Nanobody mutations against a 3D domain-containing protein

The target is a 3D domain-containing protein from Candidatus Epulonipiscium sp., possibly just one domain of it: MVSSQITGEKLIQEAQNKIIERGTKSKNEIDGYTYAKALNVKATGYTPYDPGCNGITATGTQAKKGVIAVDPNVIPLGTKVYIPGYGKAVAEDVGGAIKGNKIDLCYTSKAEAYGWGVRNVTVYILND

The starting nanobody, numbered sequentially like the target: EVQLVESGGGLVQAGGSLRLSCVASGINIEDDTLAWYRQPPGNERDWVATILTKGTKYADSVKGRFTVSRDNAKNTLYLQMNSLEPEDTATYYCWDFDVKIWGQGTLVTVSS

Computed backbone of the complex, before any changes:
Amino acid sequence: MVSSQITGEKLIQEAQNKIIERGTKSKNEIDGYTYAKALNVKATGYTPYDPGCNGITATGTQAKKGVIAVDPNVIPLGTKVYIPGYGKAVAEDVGGAIKGNKIDLCYTSKAEAYGWGVRNVTVYILND
Amino acid sequence: EVQLVESGGGLVQAGGSLRLSCVASGINIEDDTLAWYRQPPGNERDWVATILTKGTKYADSVKGRFTVSRDNAKNTLYLQMNSLEPEDTATYYCWDFDVKIWGQGTLVTVSS
Repeated sequence: MVSSQITGEKLIQEAQNKIIERGTKSKNEIDGYTYAKALNVKATGYTPYDPGCNGITATGTQAKKGVIAVDPNVIPLGTKVYIPGYGKAVAEDVGGAIKGNKIDLCYTSKAEAYGWGVRNVTVYILND
Repeated sequence: EVQLVESGGGLVQAGGSLRLSCVASGINIEDDTLAWYRQPPGNERDWVATILTKGTKYADSVKGRFTVSRDNAKNTLYLQMNSLEPEDTATYYCWDFDVKIWGQGTLVTVSS
């Protein structure tokens, strides 16, 4: 171990950071968010302007980017989540084709929804 | 043919109660997510309440006064409306999120 007093303090801080990271490795964290659990799902995209849609979610909010449709038996409505590649979202909507480990990401245009396509993603259920 | 048919609307004085029914045919609504919406005269359709397989959600303006329920044996969604106010005047529609169909609506008029 090569240390002056300043180098020793830096190494101690790095070791403390490593210990905090190991201690917080059991504490679930992704991209600066803490999360309770993670789910692997198939994610598609939709718009509130699809045929038959009324633009209002199953919980009465406006359907817009940041809203996802879920199976409420898997992800309860009202649940706050983080989805890498989409962002923070709230489970506010449902659909007949959205059952099990499948979600639908709300976009405000068909170009965005089609650009998402179909992807397997991880949904991180956020704390608080 | 798949249909949702609302009934039970009418004229009622403020402070009164009504129970609306939405009878489904051609589908089984047992596991569906269903909702009530309303459209006040000259306004956009507003969300009222949603019933899930587990739990219910209500708009703030109706919470504590309205109760949504379902009877799977009768394939029917209900909206019990108590302590009605003139602002509750609207055509009430049921909606099935799973098959994306509307009922034709039932008019509720609440007089002062």

Every structure and outcome here is a computed prediction, with no lab measurement behind it.

Swapping in F97N is predicted to leave the nanobody a much weaker binder. F97, in CDR3, rests against target T57, A58 and V94, and with asparagine the complex cannot be modelled reliably. A small polar amide is probably a poor substitute for a ring covering these methyl-bearing residues.

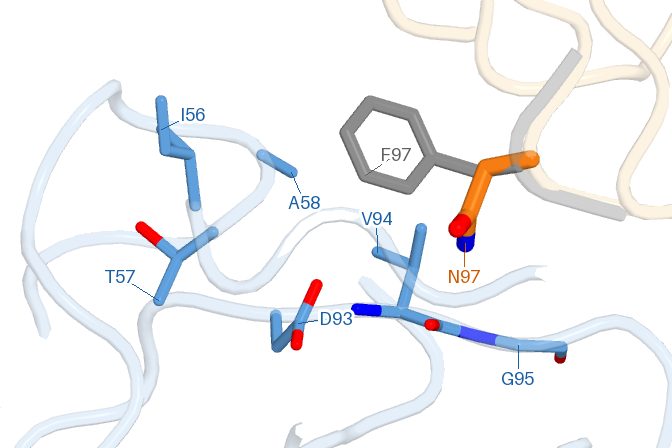
F97N overlaid on the earlier pose near target T57, A58 and V94, with the old side chain gray, the new one orange and target residues blue. Each close-up shows one of several predicted models, with close polar atoms joined by dashes; the text counts only contacts that most of the models share.

Once T33W and D98N are introduced, the nanobody becomes a tighter binder in the model. In CDR1, T33 touches only target V94, while tryptophan also reaches D71, P72, G95 and K99. In CDR3, N98 stays against target G96 but gives up the aspartate's backbone hydrogen bond there and its salt bridge to target K99. Framework Y37 gains a hydrogen bond to the target's I56 backbone. Neither mutation can be credited alone, and both carry forward.

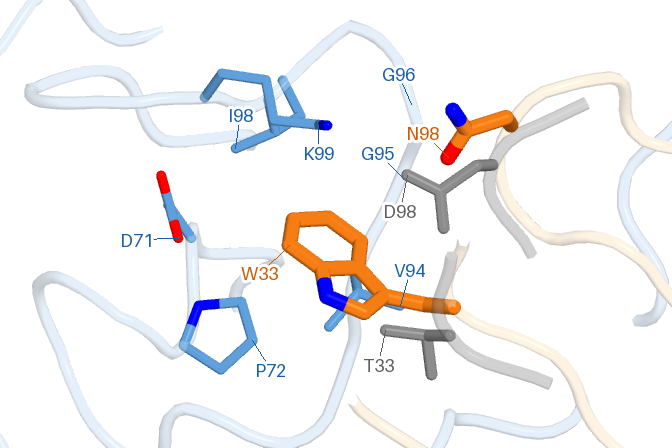
T33W and D98N with target D71, P72, V94, G96 and K99.

With the W95L and F97M variant, the nanobody is expected to bind far more loosely. The CDR3 rings it removes lie against target N54 (W95) and A58 and V94 (F97), and no dependable pose remains. Both replacements are hydrophobic, so ring size or shape may matter at one or both sites.

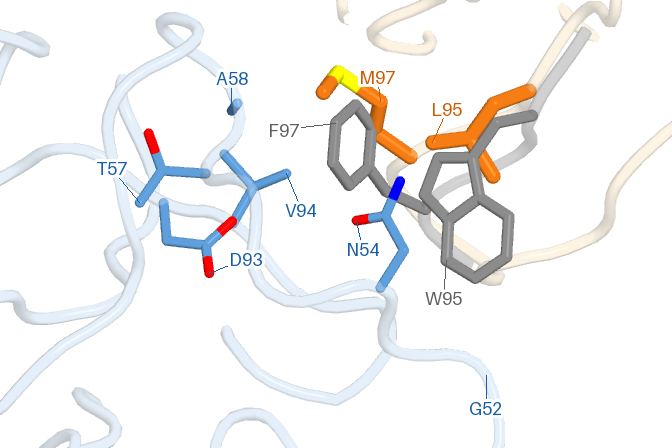
W95L and F97M with target N54, A58 and V94.

W33Q is a predicted gain for binding. Glutamine keeps only target V94 from the tryptophan's broad footprint, and binder K57 and K100 lose their packing against target L77 and G52. The contacts don't explain the gain, but they show that touching more of the target isn't automatically better. The best design so far now has Q33 and N98.

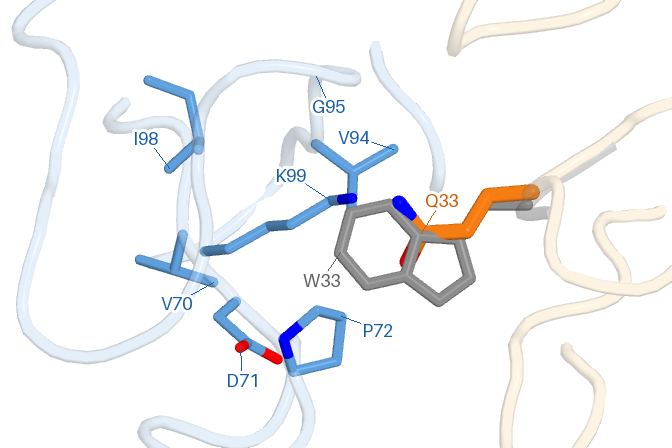
W33Q with target D71, P72, V94, G95 and K99.

Putting in N98Y should leave a far weaker binder, according to the prediction. N98 sits against target G96, and tyrosine yields no trustworthy complex. Glycine lets a partner come right up to the backbone, where a large ring may not fit.

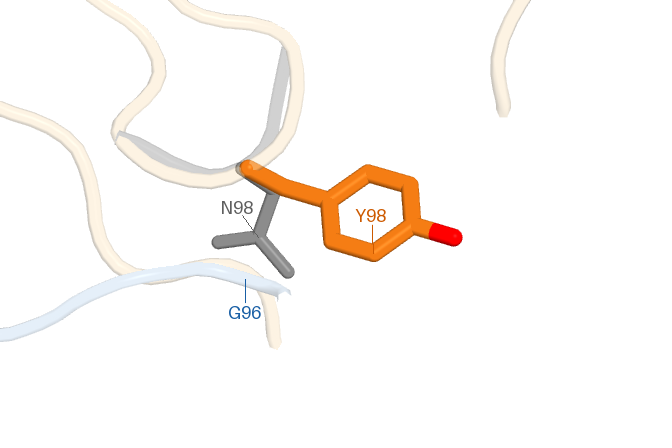
N98Y beside target G96.

Once L52I and K54N are introduced in CDR2, predicted binding becomes much weaker. Leucine spans target P72 and L77, whereas isoleucine, which branches closer to the backbone, retains only P72. Binder position 54 just grazes target N73 either way. The hydrogen bond from binder T53 to N73 also goes, as does W95's contact with target N54. Lost hydrophobic cover is a plausible cause, though it isn't isolated.

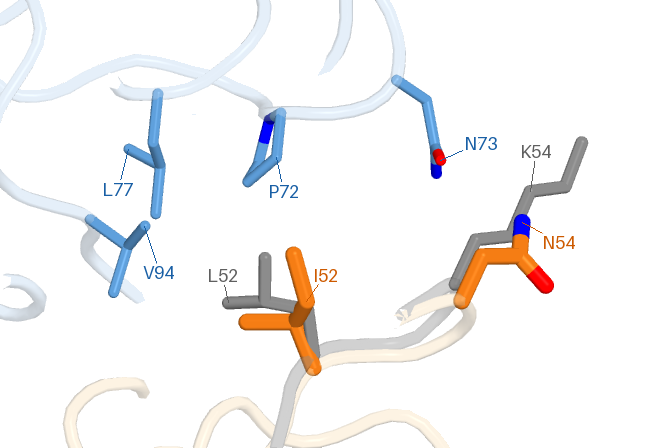
L52I and K54N with target P72, N73 and L77.

With L52F and N98T adopted, the modelled nanobody binds more loosely. Phenylalanine keeps target L77 but trades P72 for A58 and V94, while T98 still meets target G96. Further away, binder Y37 loses its hydrogen bonds to the target's I56 and T57 backbone, and W95 leaves target N54. The pair may be shifting how the whole nanobody sits.

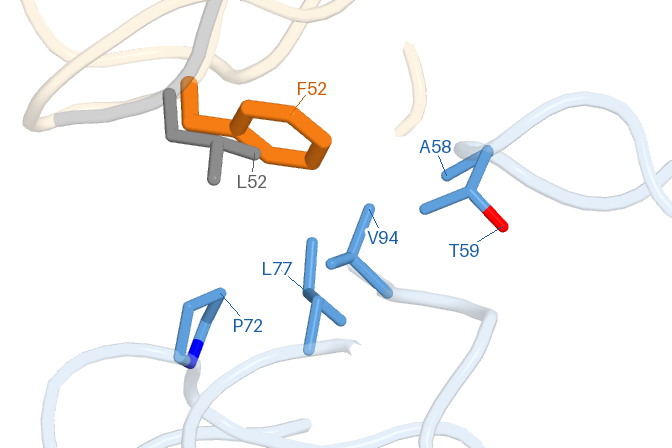
L52F with target A58, P72, L77 and V94.

K57F with N98D is a large predicted loss for binding. In CDR2, phenylalanine turns lysine's glancing contact with target L77 into real packing, and D98 restores the salt bridge to target K99. Both look helpful, and only the hydrogen bond from binder T53 to target N73 is lost, so the contacts hardly account for the drop.

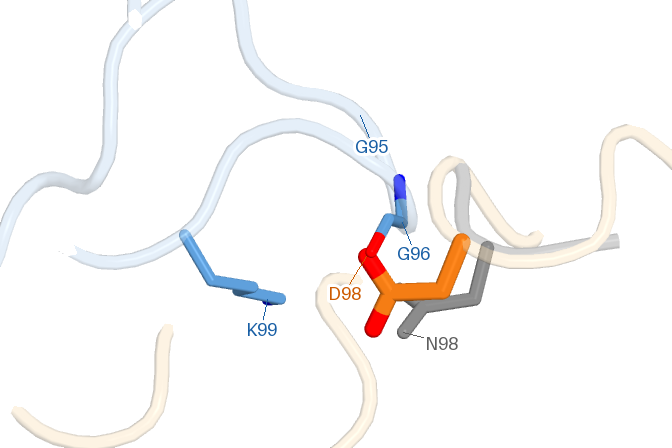
N98D with target G95, G96 and K99.

Swapping in T53H and N98L is expected to weaken binding greatly. T53 in CDR2 hydrogen-bonds to target N73 and N98 lies against target G96, but the variant has no reliable placement. Leucine could suit the exposed glycine backbone poorly, although histidine may be just as responsible.

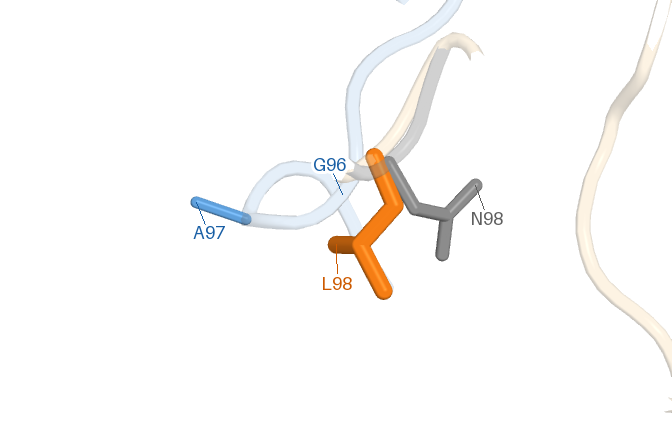
N98L overlaid on the earlier pose near target G96 and A97.

Once T50H and L52H go in, the nanobody becomes a far weaker binder in the prediction. T50, also in CDR2, nestles against target A58 and hydrogen-bonds to its backbone, while L52 covers target P72 and L77. The docking becomes uncertain, perhaps because polar rings fit badly in a snug site or on a greasy patch.

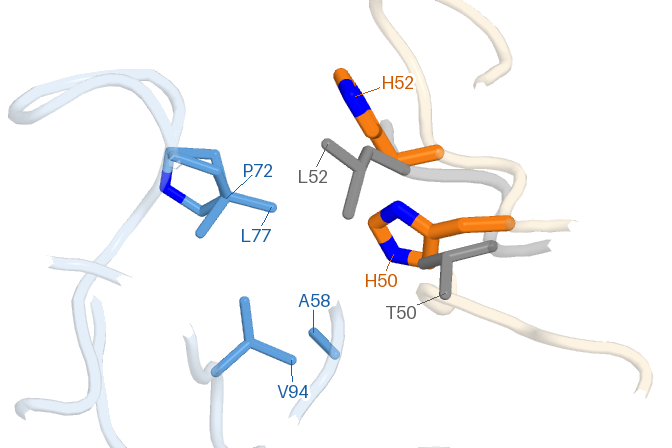
T50H and L52H with target A58, P72 and L77.

With T50N alone, the nanobody is predicted to bind much more loosely. Again no convincing complex emerges. Asparagine can form hydrogen bonds too, so the likely requirement is threonine's compact shape, which offers target A58 both a hydroxyl and a methyl group.

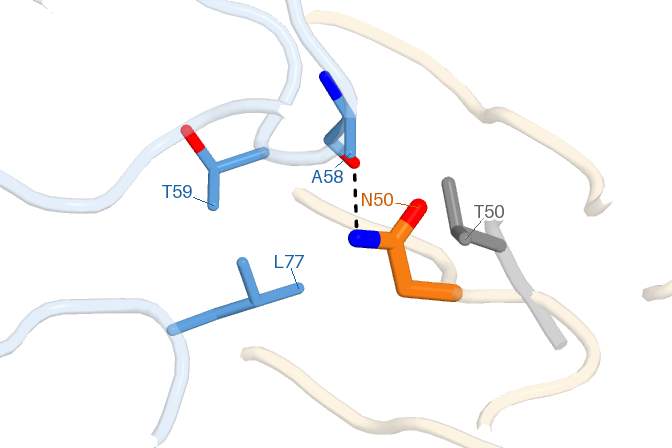
T50N with target A58, T59 and L77.

T53V is computed to be roughly binding-neutral. Valine has threonine's shape without the hydroxyl, so it drops the hydrogen bond to target N73 and makes no lasting contact. That bond seems dispensable, making its loss an unlikely explanation for the earlier declines. The best design so far keeps T53.

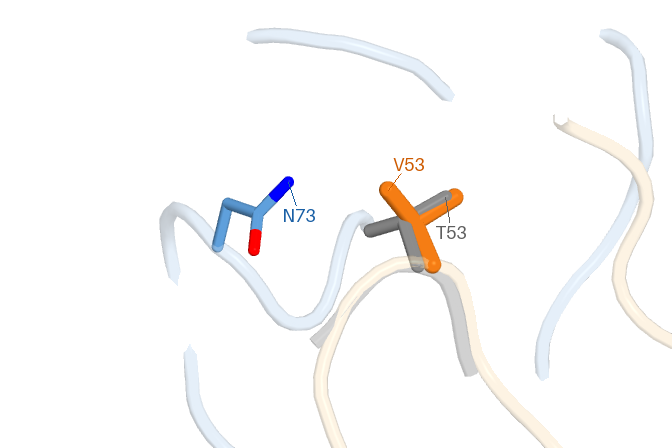
T53V beside target N73.

Bringing in Q33R, T50L and F97P is predicted to leave a much weaker binder. The original residues all meet target A58 or V94, and without them the model cannot settle on a pose. Losing either T50's hydroxyl or F97's ring could be enough, so little can be concluded about arginine.

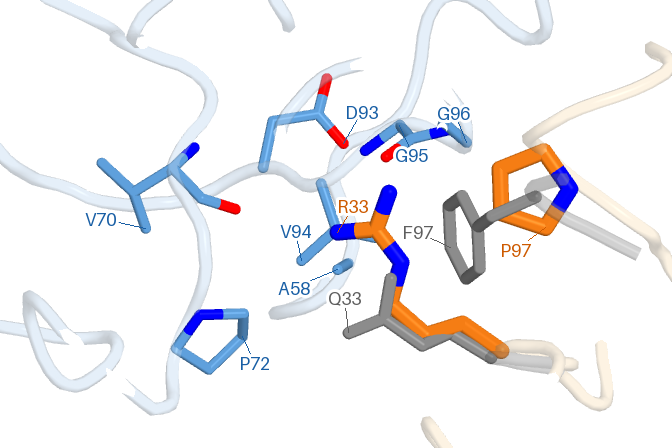
Q33R and F97P overlaid on the earlier pose near target A58, P72 and V94.

Once K57L, N98D and K100R are introduced, the nanobody becomes a tighter binder by prediction. L57 brushes target A58 and T59 as well as L77. D98 keeps target G96 and regains the salt bridge to K99. In CDR3, R100 skims target P51 in addition to the G52 and C53 that lysine grazed. The charge pair is an appealing explanation, but it was also present in the much weaker K57F variant, so the credit stays with the set. All three join Q33 in the best design so far.

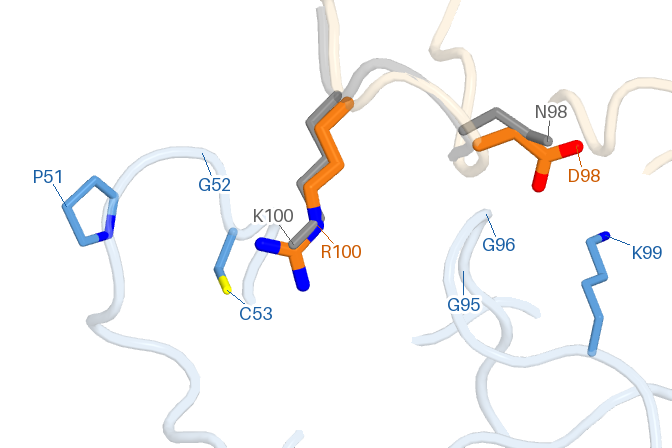
N98D and K100R with target P51, G52, C53, G96 and K99.

With W95Q adopted, the nanobody is expected to bind far more loosely. Glutamine exchanges the ring's packing against target N54 for a hydrogen bond to the target's G52 backbone, and framework W102 gains one there too. However, binder Y37 loses its hydrogen bond to N54, and framework W47 loses target A58. Tryptophan probably supports the surrounding contacts in a way the new bonds cannot replace.

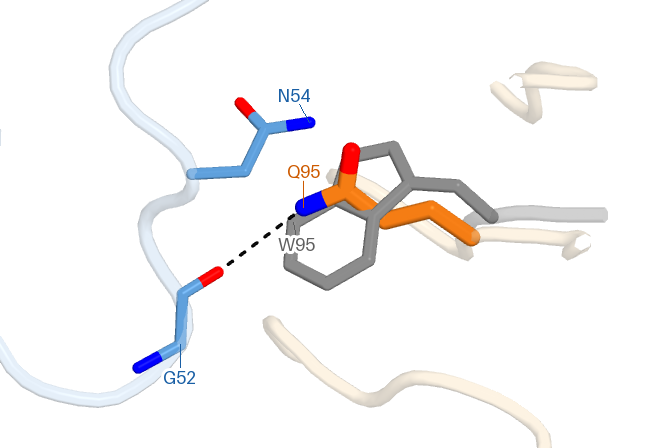
W95Q with target G52 and N54.

L52I with W95Q is a large loss for modelled binding. Isoleucine again holds target P72 but not L77, and glutamine only grazes target G52 and N54. Binder Y37 loses its bond to N54, and F97 comes away from target T57. Since W95Q alone does about as badly, this says little about isoleucine.

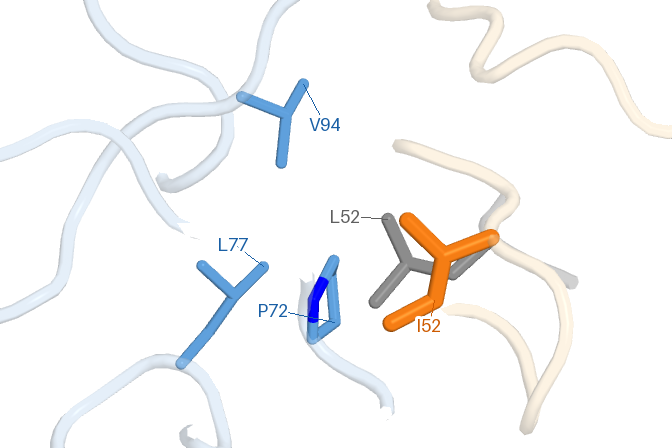
L52I with target P72, L77 and V94.

Swapping in Q33T, F97Y and R100K should, by prediction, leave a far weaker binder. The contacts of Q33 with target V94, F97 with T57, A58 and V94, and R100 around G52 give way to an unreliable pose. T33 and K100 were both in the starting design, which casts suspicion on tyrosine's added hydroxyl without proving it responsible.

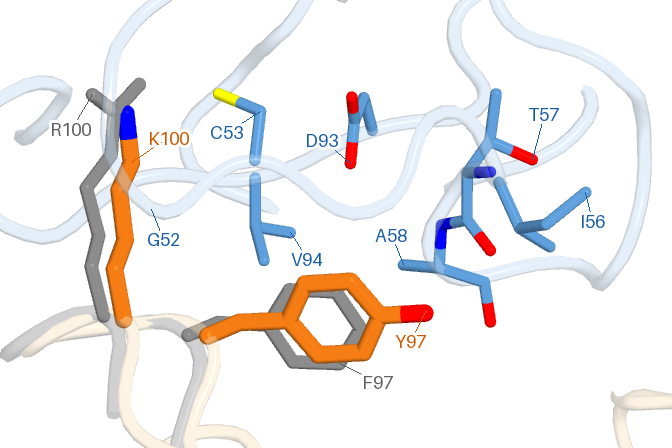
F97Y and R100K with target G52, C53, T57, A58 and V94.

Once T50P and R100A are introduced, predicted binding becomes much weaker, with no credible pose. Proline removes the hydroxyl that could bond to target A58 and constrains the binder's backbone, while alanine is too short for arginine's light reach to target P51, G52 and C53. Given the other results at position 50, proline is the likelier cause.

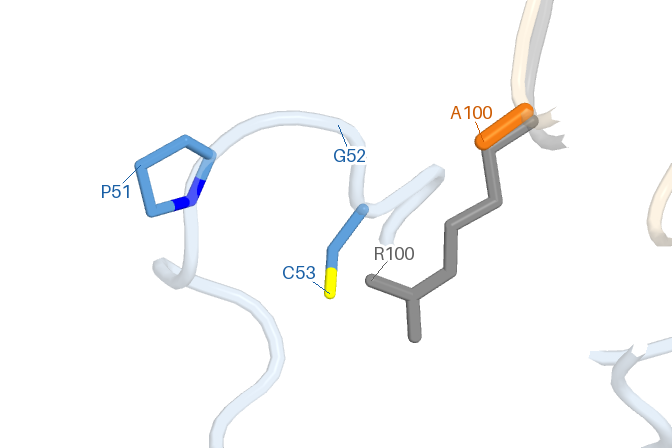
R100A overlaid on the earlier pose near target P51, G52 and C53.

The best design overall differs from the start by T33Q, K57L and K100R, with D98 restored. It is predicted to bind far better than the start, with a confidently modelled interface.

Its sequence is: EVQLVESGGGLVQAGGSLRLSCVASGINIEDDQLAWYRQPPGNERDWVATILTKGTLYADSVKGRFTVSRDNAKNTLYLQMNSLEPEDTATYYCWDFDVRIWGQGTLVTVSS

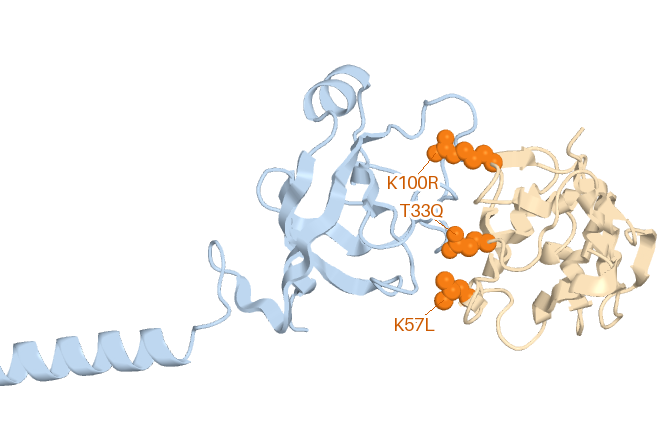
The final complex, with the target pale blue, the binder pale orange and side chains that differ from the start as orange spheres.

The predictions favor a binder that fits closely against this target's loops. The clearest needs are F97's hydrophobic ring over target T57, A58 and V94, W95's large ring against target N54, and the compact T50 bonded to the target's A58 backbone. The framework contributes too, though it was never varied: Y37 hydrogen-bonds to target N54, I56 and T57, W47 covers target A58 to G60, and W102 meets target N54.

Around that core, they favor leucine at binder position 52 across target P72 and L77, glutamine over tryptophan at 33, and aspartate or asparagine at 98 beside target G96. L57 and R100 are supported only together with D98, and position 53 takes threonine or valine about equally. The models argue against giving up the rings at 95 and 97, replacing T50, putting a bulky aromatic at 98, or assuming that an extra contact means tighter binding.